Mutations in a minibinder against a Pseudoalteromonas DUF1888 protein

The binder covered a surface made mostly of β-strands and their connecting loops on a DUF1888 domain-containing protein from Pseudoalteromonas. This surface mixed hydrophobic patches with acidic side chains and exposed backbone. All structures and binding effects described here were computed, not measured.

Target sequence: MSESQTYNFTVNVTLNTENEAVFTYFQDGQQVSGGGTVNERNSLGIYTLDDATVDAGFQFTGAKFANLEGDCEQDFSFKVTNDGQAIEIADTDENSGTACMIFIVECNGTSYESADPQIKNED

Starting binder, 69 residues: NWEFYPPVTEEEQRALRRLFRFSENYPKGSRIYRRIMRAMRDFFRYIEDPGKREAALREMERLVRELEQ

Structure prediction before any mutation:
């Protein structure tokens, strides 16, 4: 466990007119995809719900990972923190590949899932 | 280093979410599962190429329509 690189994102979740969750991700005030290519071992992504999302009643409840290519989904794990206002995504980057990362949030007893951040592990 | 991809639009997010939901209905080794994952992979692979990204979105939407009936 030498160096740990930490990447911080802010997440906004809204419901559209069809009651579907729309996830948008921000870093340093700029909208980003929330994911990318990882080429270092043992990185940590911290995703924090913005104030508007928290005020609307959303909380993280977990995450899922699914391989798009290769076999790297096993490199990822999550920990819900800050009473559901944040989720930490750990990535060992031990296996090359591409996985989608699915956040799960709850609002008023209903769960919603993302499907857009992608993480590519390169080694 | 995490290298950022461009943001995903609401339209693209909807297509990805629907495809992922469909994928959960099929075994991971199945032809349909692999078609779904390939379509999602191709979208992200071309995310910085506007023409190919738009074509990939249309392909994901076509696959969604096929899977809906």
């Amino acid at each position: 466990m030498s160096e740990s690189q930490t990447y911080n994102f802010t997440v906004n979740v809204t419901l559209n007119t069809e009651n579907e969750a729309v996830f948008t991700y921000f870093q340093d005030g700029q909208q980003v995809s929330g994911g990318g290519t990882v080429n270092e071992r043992n990185s940590l992504g911290i995703y924090t719900l913005d104030d508007a999302t928290v005020d609307a009643g959303f909380q993280f409840t977990g995450a899922k990972f699914a391989n798009l290519e290769g076999d790297c989904e096993q490199d990822f794990s999550f920990k819900v923190t800050n009473d559901g206002q944040a989720i930490e995504i750990a990535d060992t980057d031990e296996n090359s590949g591409t996985a989608c990362m699915i956040f799960i949030v709850e609002c008023n007893g209903t769960s919603y899932e993302s499907a857009d951040p992608q993480i590519k592990n390169e080694d | 280093n995490w290298e950022f991809y461009p943001p995903v639009t609401e339209e693209e997010q909807r297509a990805l979410r629907r495809l992922f939901r469909f994928s959960e209905n099929y075994p991971k080794g199945s032809r349909i599962y692999r078609r779904i994952m390939r379509a999602m992979r191709d979208f992200f692979r071309y995310i910085e190429d506007p023409g190919k990204r738009e074509a990939a979105l249309r392909e994901m939407e076509r696959l969604v329509r096929e899977l809906e009936q």

Target residues are labelled as such, and all others belong to the binder. In the starting model, the N-terminal loop ran alongside target S33 to T37 and set W2 among target Y7, F9, V38 and I119. Helix 1 stretched from target E20 past target A115 and D116 to target K64, while helix 2 covered target L68 and E69. Each candidate was made from the working design, the best so far, and compared with it.

Candidate 1. E3Q+F20L+E24M+M37K was predicted to be damaging. F20 had rested against target K64, C100 and I102, E24 had paired with target K64, and M37 had covered target L68. Shrinking the ring, removing the acid and placing a charge beside a leucine could each have hurt, but the mutant could not be placed reliably enough to tell.

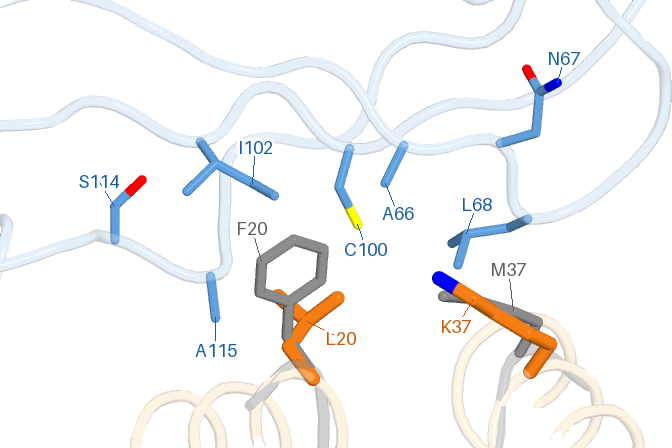
F20L and M37K are shown near target L68, C100 and I102, with old side chains gray, new ones orange and target residues blue. Only one of the repeated predictions is pictured each time, with dashes for its possible hydrogen bonds; the text counts only contacts that most of the models share.

Candidate 2. Q13Y+R14G+E24D+Y33F gave a large predicted loss. Q13 had hydrogen-bonded to target D116 and the backbone of target F23, and R14 and E24 had formed salt bridges with target E20 and K64. No dependable complex emerged. Tyrosine may have been too bulky for the glutamine's site, and glycine tends to destabilize a helix.

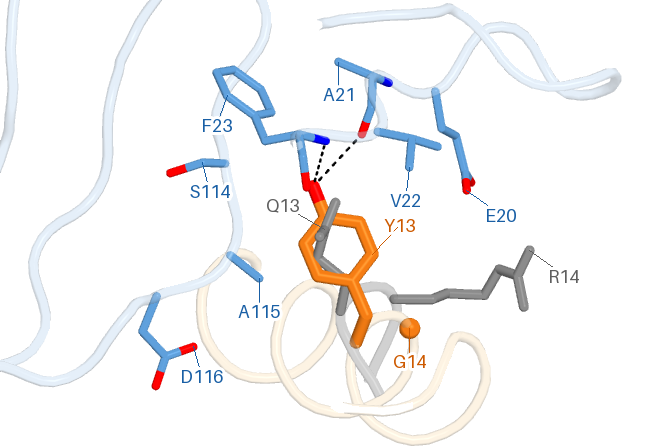
Q13Y and R14G are shown with target E20, F23 and D116.

Candidate 3. E10L+F20Y+R21Q+M37L was predicted to impair binding. L10 still touched target V22 but lacked the hydrogen bond to target N16, and Q21 gave up the salt bridge to target E113. Y20 lost target C100, whereas L37 stayed on target L68. Packing around target A115 and D116 also thinned, so several small losses may have added up.

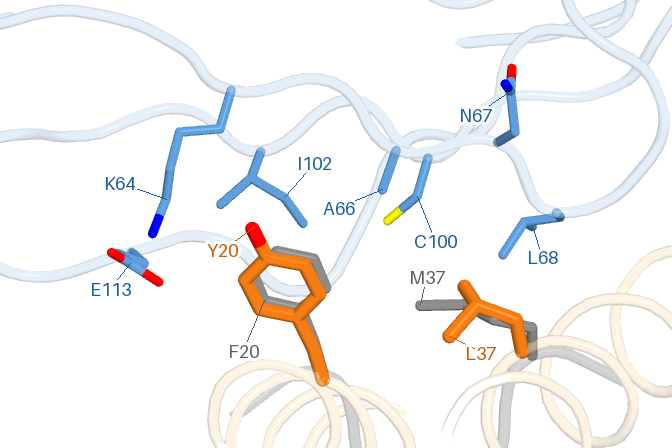
F20Y and M37L are shown with target K64, L68, C100 and I102.

Candidate 4. R18M was predicted to be tolerated, with no real change, and was not kept. The salt bridge from helix 1 to target E20 disappeared, and methionine found no lasting partner. R14 and R17 had also paired with that glutamate, which probably made R18 dispensable.

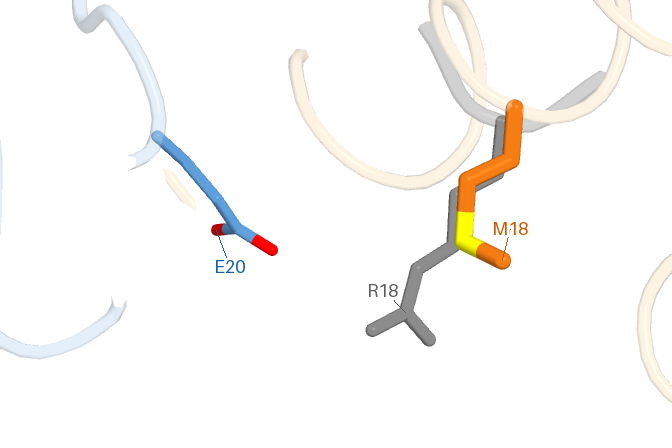
R18M is shown beside target E20.

Candidate 5. N1L+Y5F+R21E+E24F was predicted to be severely damaging. Phenylalanine lacked the hydroxyl of Y5, which had hydrogen-bonded to target T37. R21E put an acid where arginine had paired with target E113, and E24F removed the partner of target K64. Poorer charge matching was plausible, although the binder's new position was uncertain.

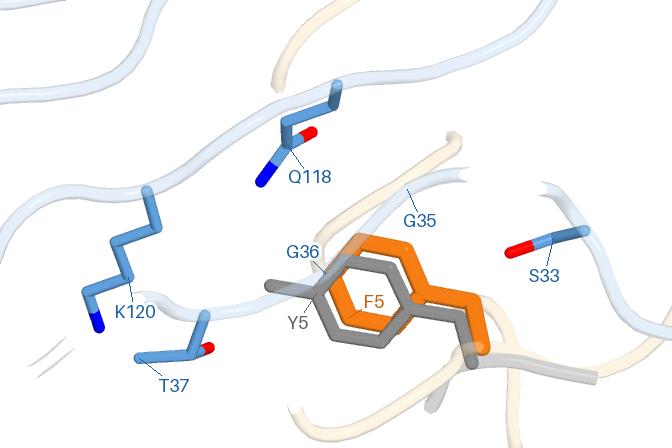
Y5F is shown with target S33, G36, T37 and Q118.

Candidate 6. E10H+L16F+R18Q+M40K brought a large predicted loss. L16 had lain against target A115 and D116, and M40 against target L68. A rigid ring might have crowded the first site and a charge might have suited the second poorly, but there was no trustworthy arrangement in which to check either idea.

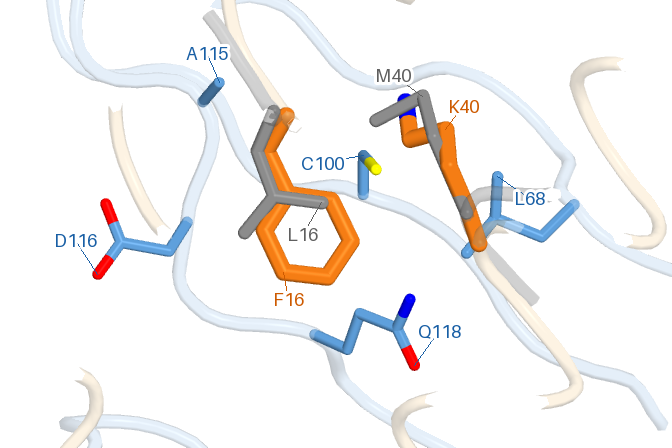
M40K and L16F are shown with target L68, A115 and D116.

Candidate 7. For E10L+E24D+R41K+F44Y, the prediction was a loss. The mutations removed the side chain bonded to target N16, shortened those facing target K64 and E69, and added a hydroxyl to a ring nestled among target L68, D116 and Q118. The resulting complex was too uncertain to single out a cause.

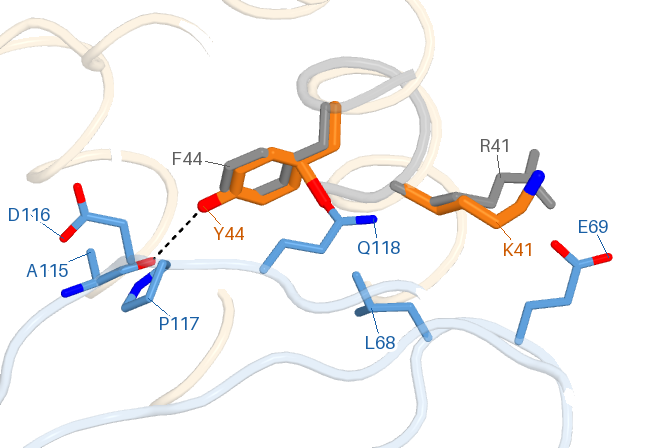
F44Y and R41K are shown with target L68, E69, D116 and Q118.

Candidate 8. Y5L was predicted to improve binding and became the working design. Leucine kept the main-chain hydrogen bond with target S33 and the packing against target G36, while giving up tyrosine's contacts with target T37 and Q118. W2 newly reached target I89. The smaller side chain may have let the loop seat its tryptophan better.

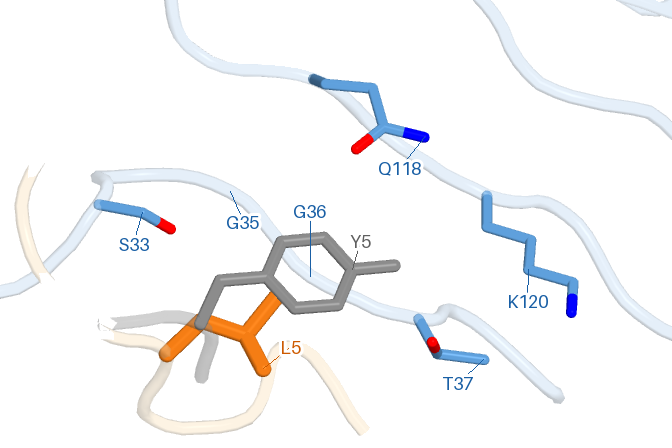
Y5L is shown with target S33, G36, T37 and Q118.

Candidate 9. F4P was predicted to be neutral and was not adopted. Phenylalanine had touched target Q27, Q30 and V32, of which proline retained only the valine. N1 also lost its backbone bond to target T37. Either the aromatic ring contributed little or a stiffer loop made up for its removal.

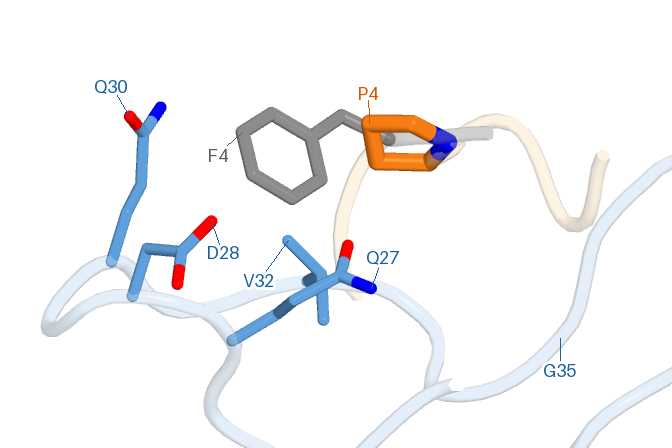
F4P is shown with target Q27, Q30 and V32.

Candidate 10. R18E left predicted binding about the same, and the working design stood. The salt bridge to target E20 vanished, as did the contacts of W2 with target I89 and F20 with target C100. Tolerance of both methionine and a reversed charge suggested that position 18 was peripheral.

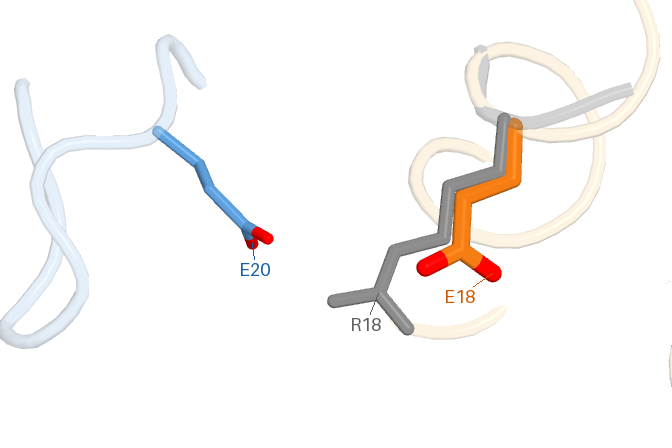
R18E is shown beside target E20.

Candidate 11. F4T+V8Y+R18N+M37F was predicted to impair binding greatly. Y8 added a contact with target S33, and F37 spread across target A66, N67 and L68. Meanwhile T4 held only target V32, N18 lost target E20, and Q13 no longer packed against target D116. Similar losses at positions 4 and 18 had been tolerated, which cast some suspicion on the new aromatics, but the contacts did not explain so large a drop.

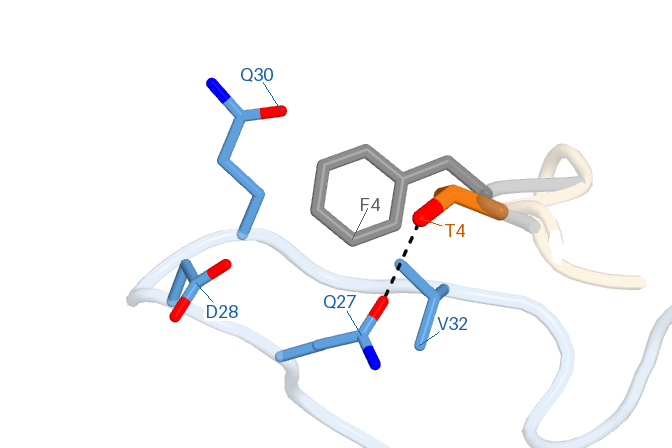
F4T is shown with target Q27, Q30 and V32.

Candidate 12. N1I+L5G+V8H+R17K produced a predicted loss. G5 preserved the backbone pairing with target S33 but had no side chain to lay against target G36. The backbone bond to target T37 shifted from position 1 to E3, and K17 lacked arginine's bond to the backbone of target E113. H8 gained a hydrogen bond to target D116, perhaps too little to offset a more flexible loop.

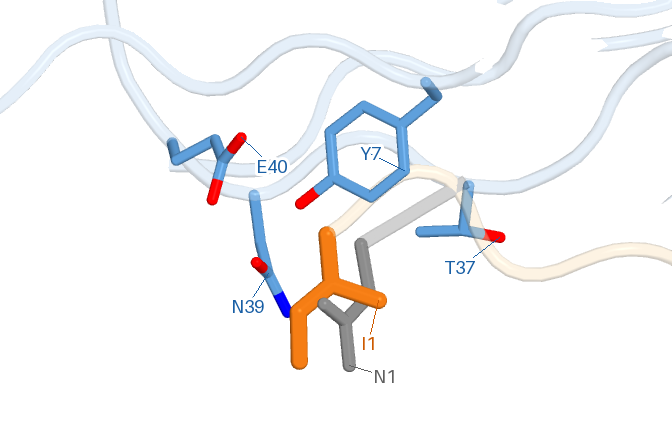
N1I is shown with target Y7, T37, N39 and E40.

Candidate 13. L16K was predicted to be advantageous and joined Y5L in the working design. Leucine had simply leaned on target A115. Lysine kept that contact, extended to target Q118, and hydrogen-bonded to both that glutamine and the backbone of target A115. F44 gained target T98, while V8 and Q13 stopped packing against target D116. Lysine probably suited this site because its hydrocarbon stem could pack while its amine reached polar partners.

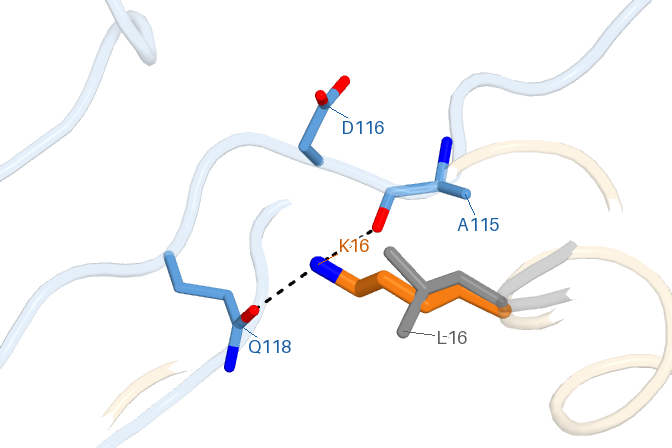
L16K is shown with target A115, D116 and Q118.

Candidate 14. With L5I+P7K+M37I+R41K, the predicted loss was large. L5 had contacted target S33 and G36, P7 target Q31 and V32, and M37 and R41 target L68. The mutant had no convincing placement. Replacing proline may have loosened the loop, and β-branched isoleucines may have fitted poorly, but neither effect was isolated.

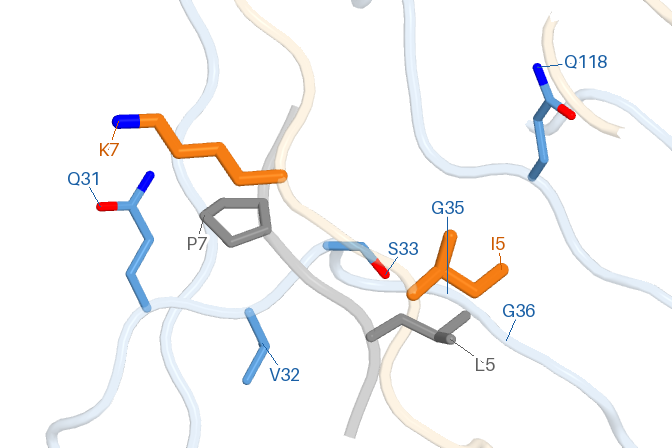
L5I and P7K are shown with target Q31, V32, S33 and G36.

Candidate 15. E3G+M40Q+R41K+G51A gave a predicted gain, and all four mutations were carried forward. G3 only grazed target G35 and G36, and A51 in helix 3 made no lasting contact. Q40 stayed on target L68 and K41 on target E69, and W2 gained target L44. However, a backbone bond to target Q118 and the salt bridges to target E69 and K64 were lost, so the contacts did not readily explain the gain. Glycine might have eased the loop's fit, or alanine steadied its helix.

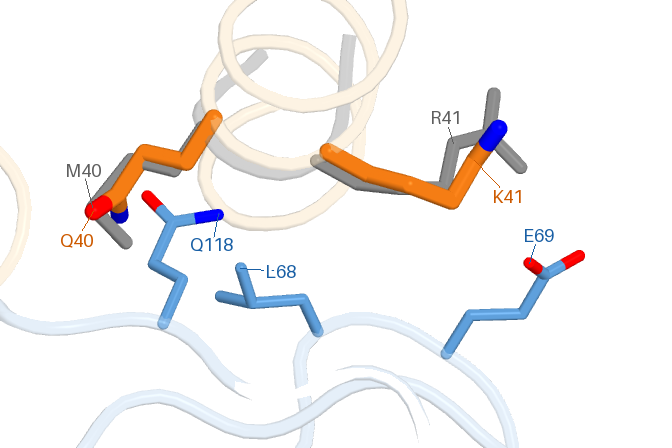
R41K and M40Q are shown with target L68, E69 and Q118.

Candidate 16. F4P+N25R+R45D+E61Q was predicted to improve binding and became the working design. Positions 25, 45 and 61 had no persistent target contact before or after, and P4 merely brushed target Q27 and V32. Nearby, W2 gained a backbone bond to target Q27 and packing against target S43, and P6 paired with the backbone of target S33. K16 lost its bond to target A115, and F20 lost some packing. The loop may have settled better, but F4P alone had been neutral earlier and could not take the credit.

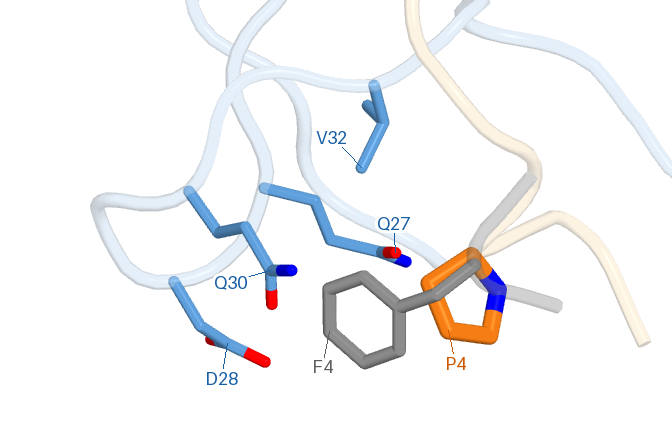
F4P is shown with target Q27, D28, Q30 and V32.

Candidate 17. P6T was predicted to be damaging. Threonine lost the backbone hydrogen bond to target S33, and V8 came away from target S33 and D116. K16 exchanged a salt bridge with target D116 for a bond to the backbone of target A115. Proline's restricted backbone had probably held the loop in a shape that matched the target.

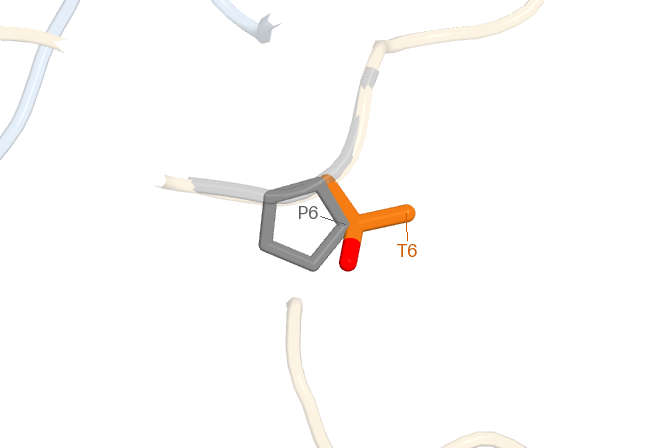
P6T is shown with no target residue near enough to be drawn.

Candidate 18. L5I+Q13F+F20V+M37G led to a large predicted loss. I5 kept its pairing with target S33, but F13 lay against target D116 without glutamine's bond to the backbone of target F23. V20 no longer reached target K64 or A66, and G37 scarcely met target L68. E10 also lost its bond to target N16. Weaker anchoring of both helices was a likely cause.

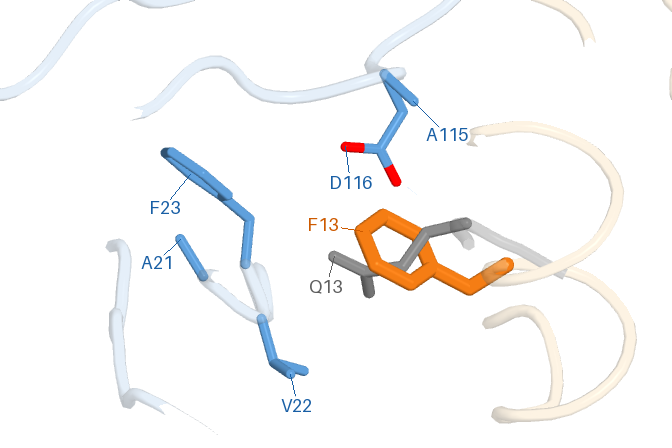
Q13F is shown with target V22, F23, A115 and D116.

The best design was candidate 16, a large predicted gain over the start. It carried E3G+F4P+Y5L+L16K+N25R+M40Q+R41K+R45D+G51A+E61Q, and its interface was modelled with confidence.

Final binder: NWGPLPPVTEEEQRAKRRLFRFSERYPKGSRIYRRIMRAQKDFFDYIEDPAKREAALREMQRLVRELEQ

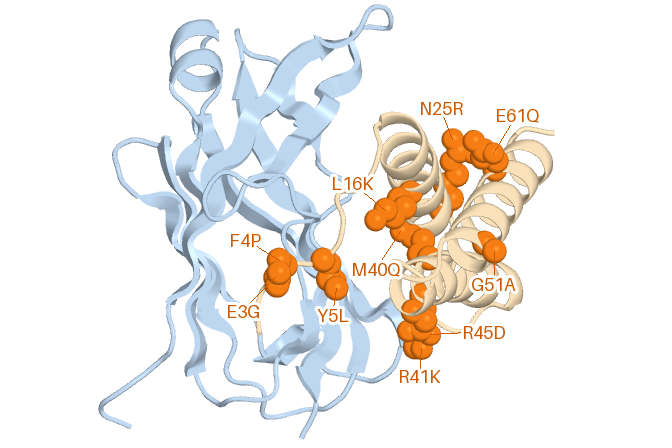
The whole final complex is shown with the target pale blue, the binder pale orange and the side chains that differ from the start as orange spheres.

The predictions favored an N-terminal loop whose backbone paired with target S33, G35 and T37 and placed W2 in the largely hydrophobic pocket around target Y7, F9, I89 and I119. W2 was never mutated, so its importance was inferred from contacts alone. Single mutations supported leucine over tyrosine at position 5 and proline over threonine at position 6.

On helix 1, the clearest preference was for lysine over leucine at position 16, combining packing and polar bonds around target A115, D116 and Q118. The favored designs also kept a hydrogen-bonding Q13 at the backbone of target F23, basic residues near target E20 and an aromatic F20 against target K64 and I102. On helix 2, they kept uncharged side chains at 37 and 40 over target L68, a basic residue at 41 beside target E69, and F44 near target Q118. These further preferences rested on contacts and combined mutations, so they were less certain.

Position 18 tolerated both loss and reversal of its charge, and position 4 did not need an aromatic ring. The predictions went against combinations that put aromatics at 13 or 16, shrank F20, replaced M37 or P7, or set lysine against target L68.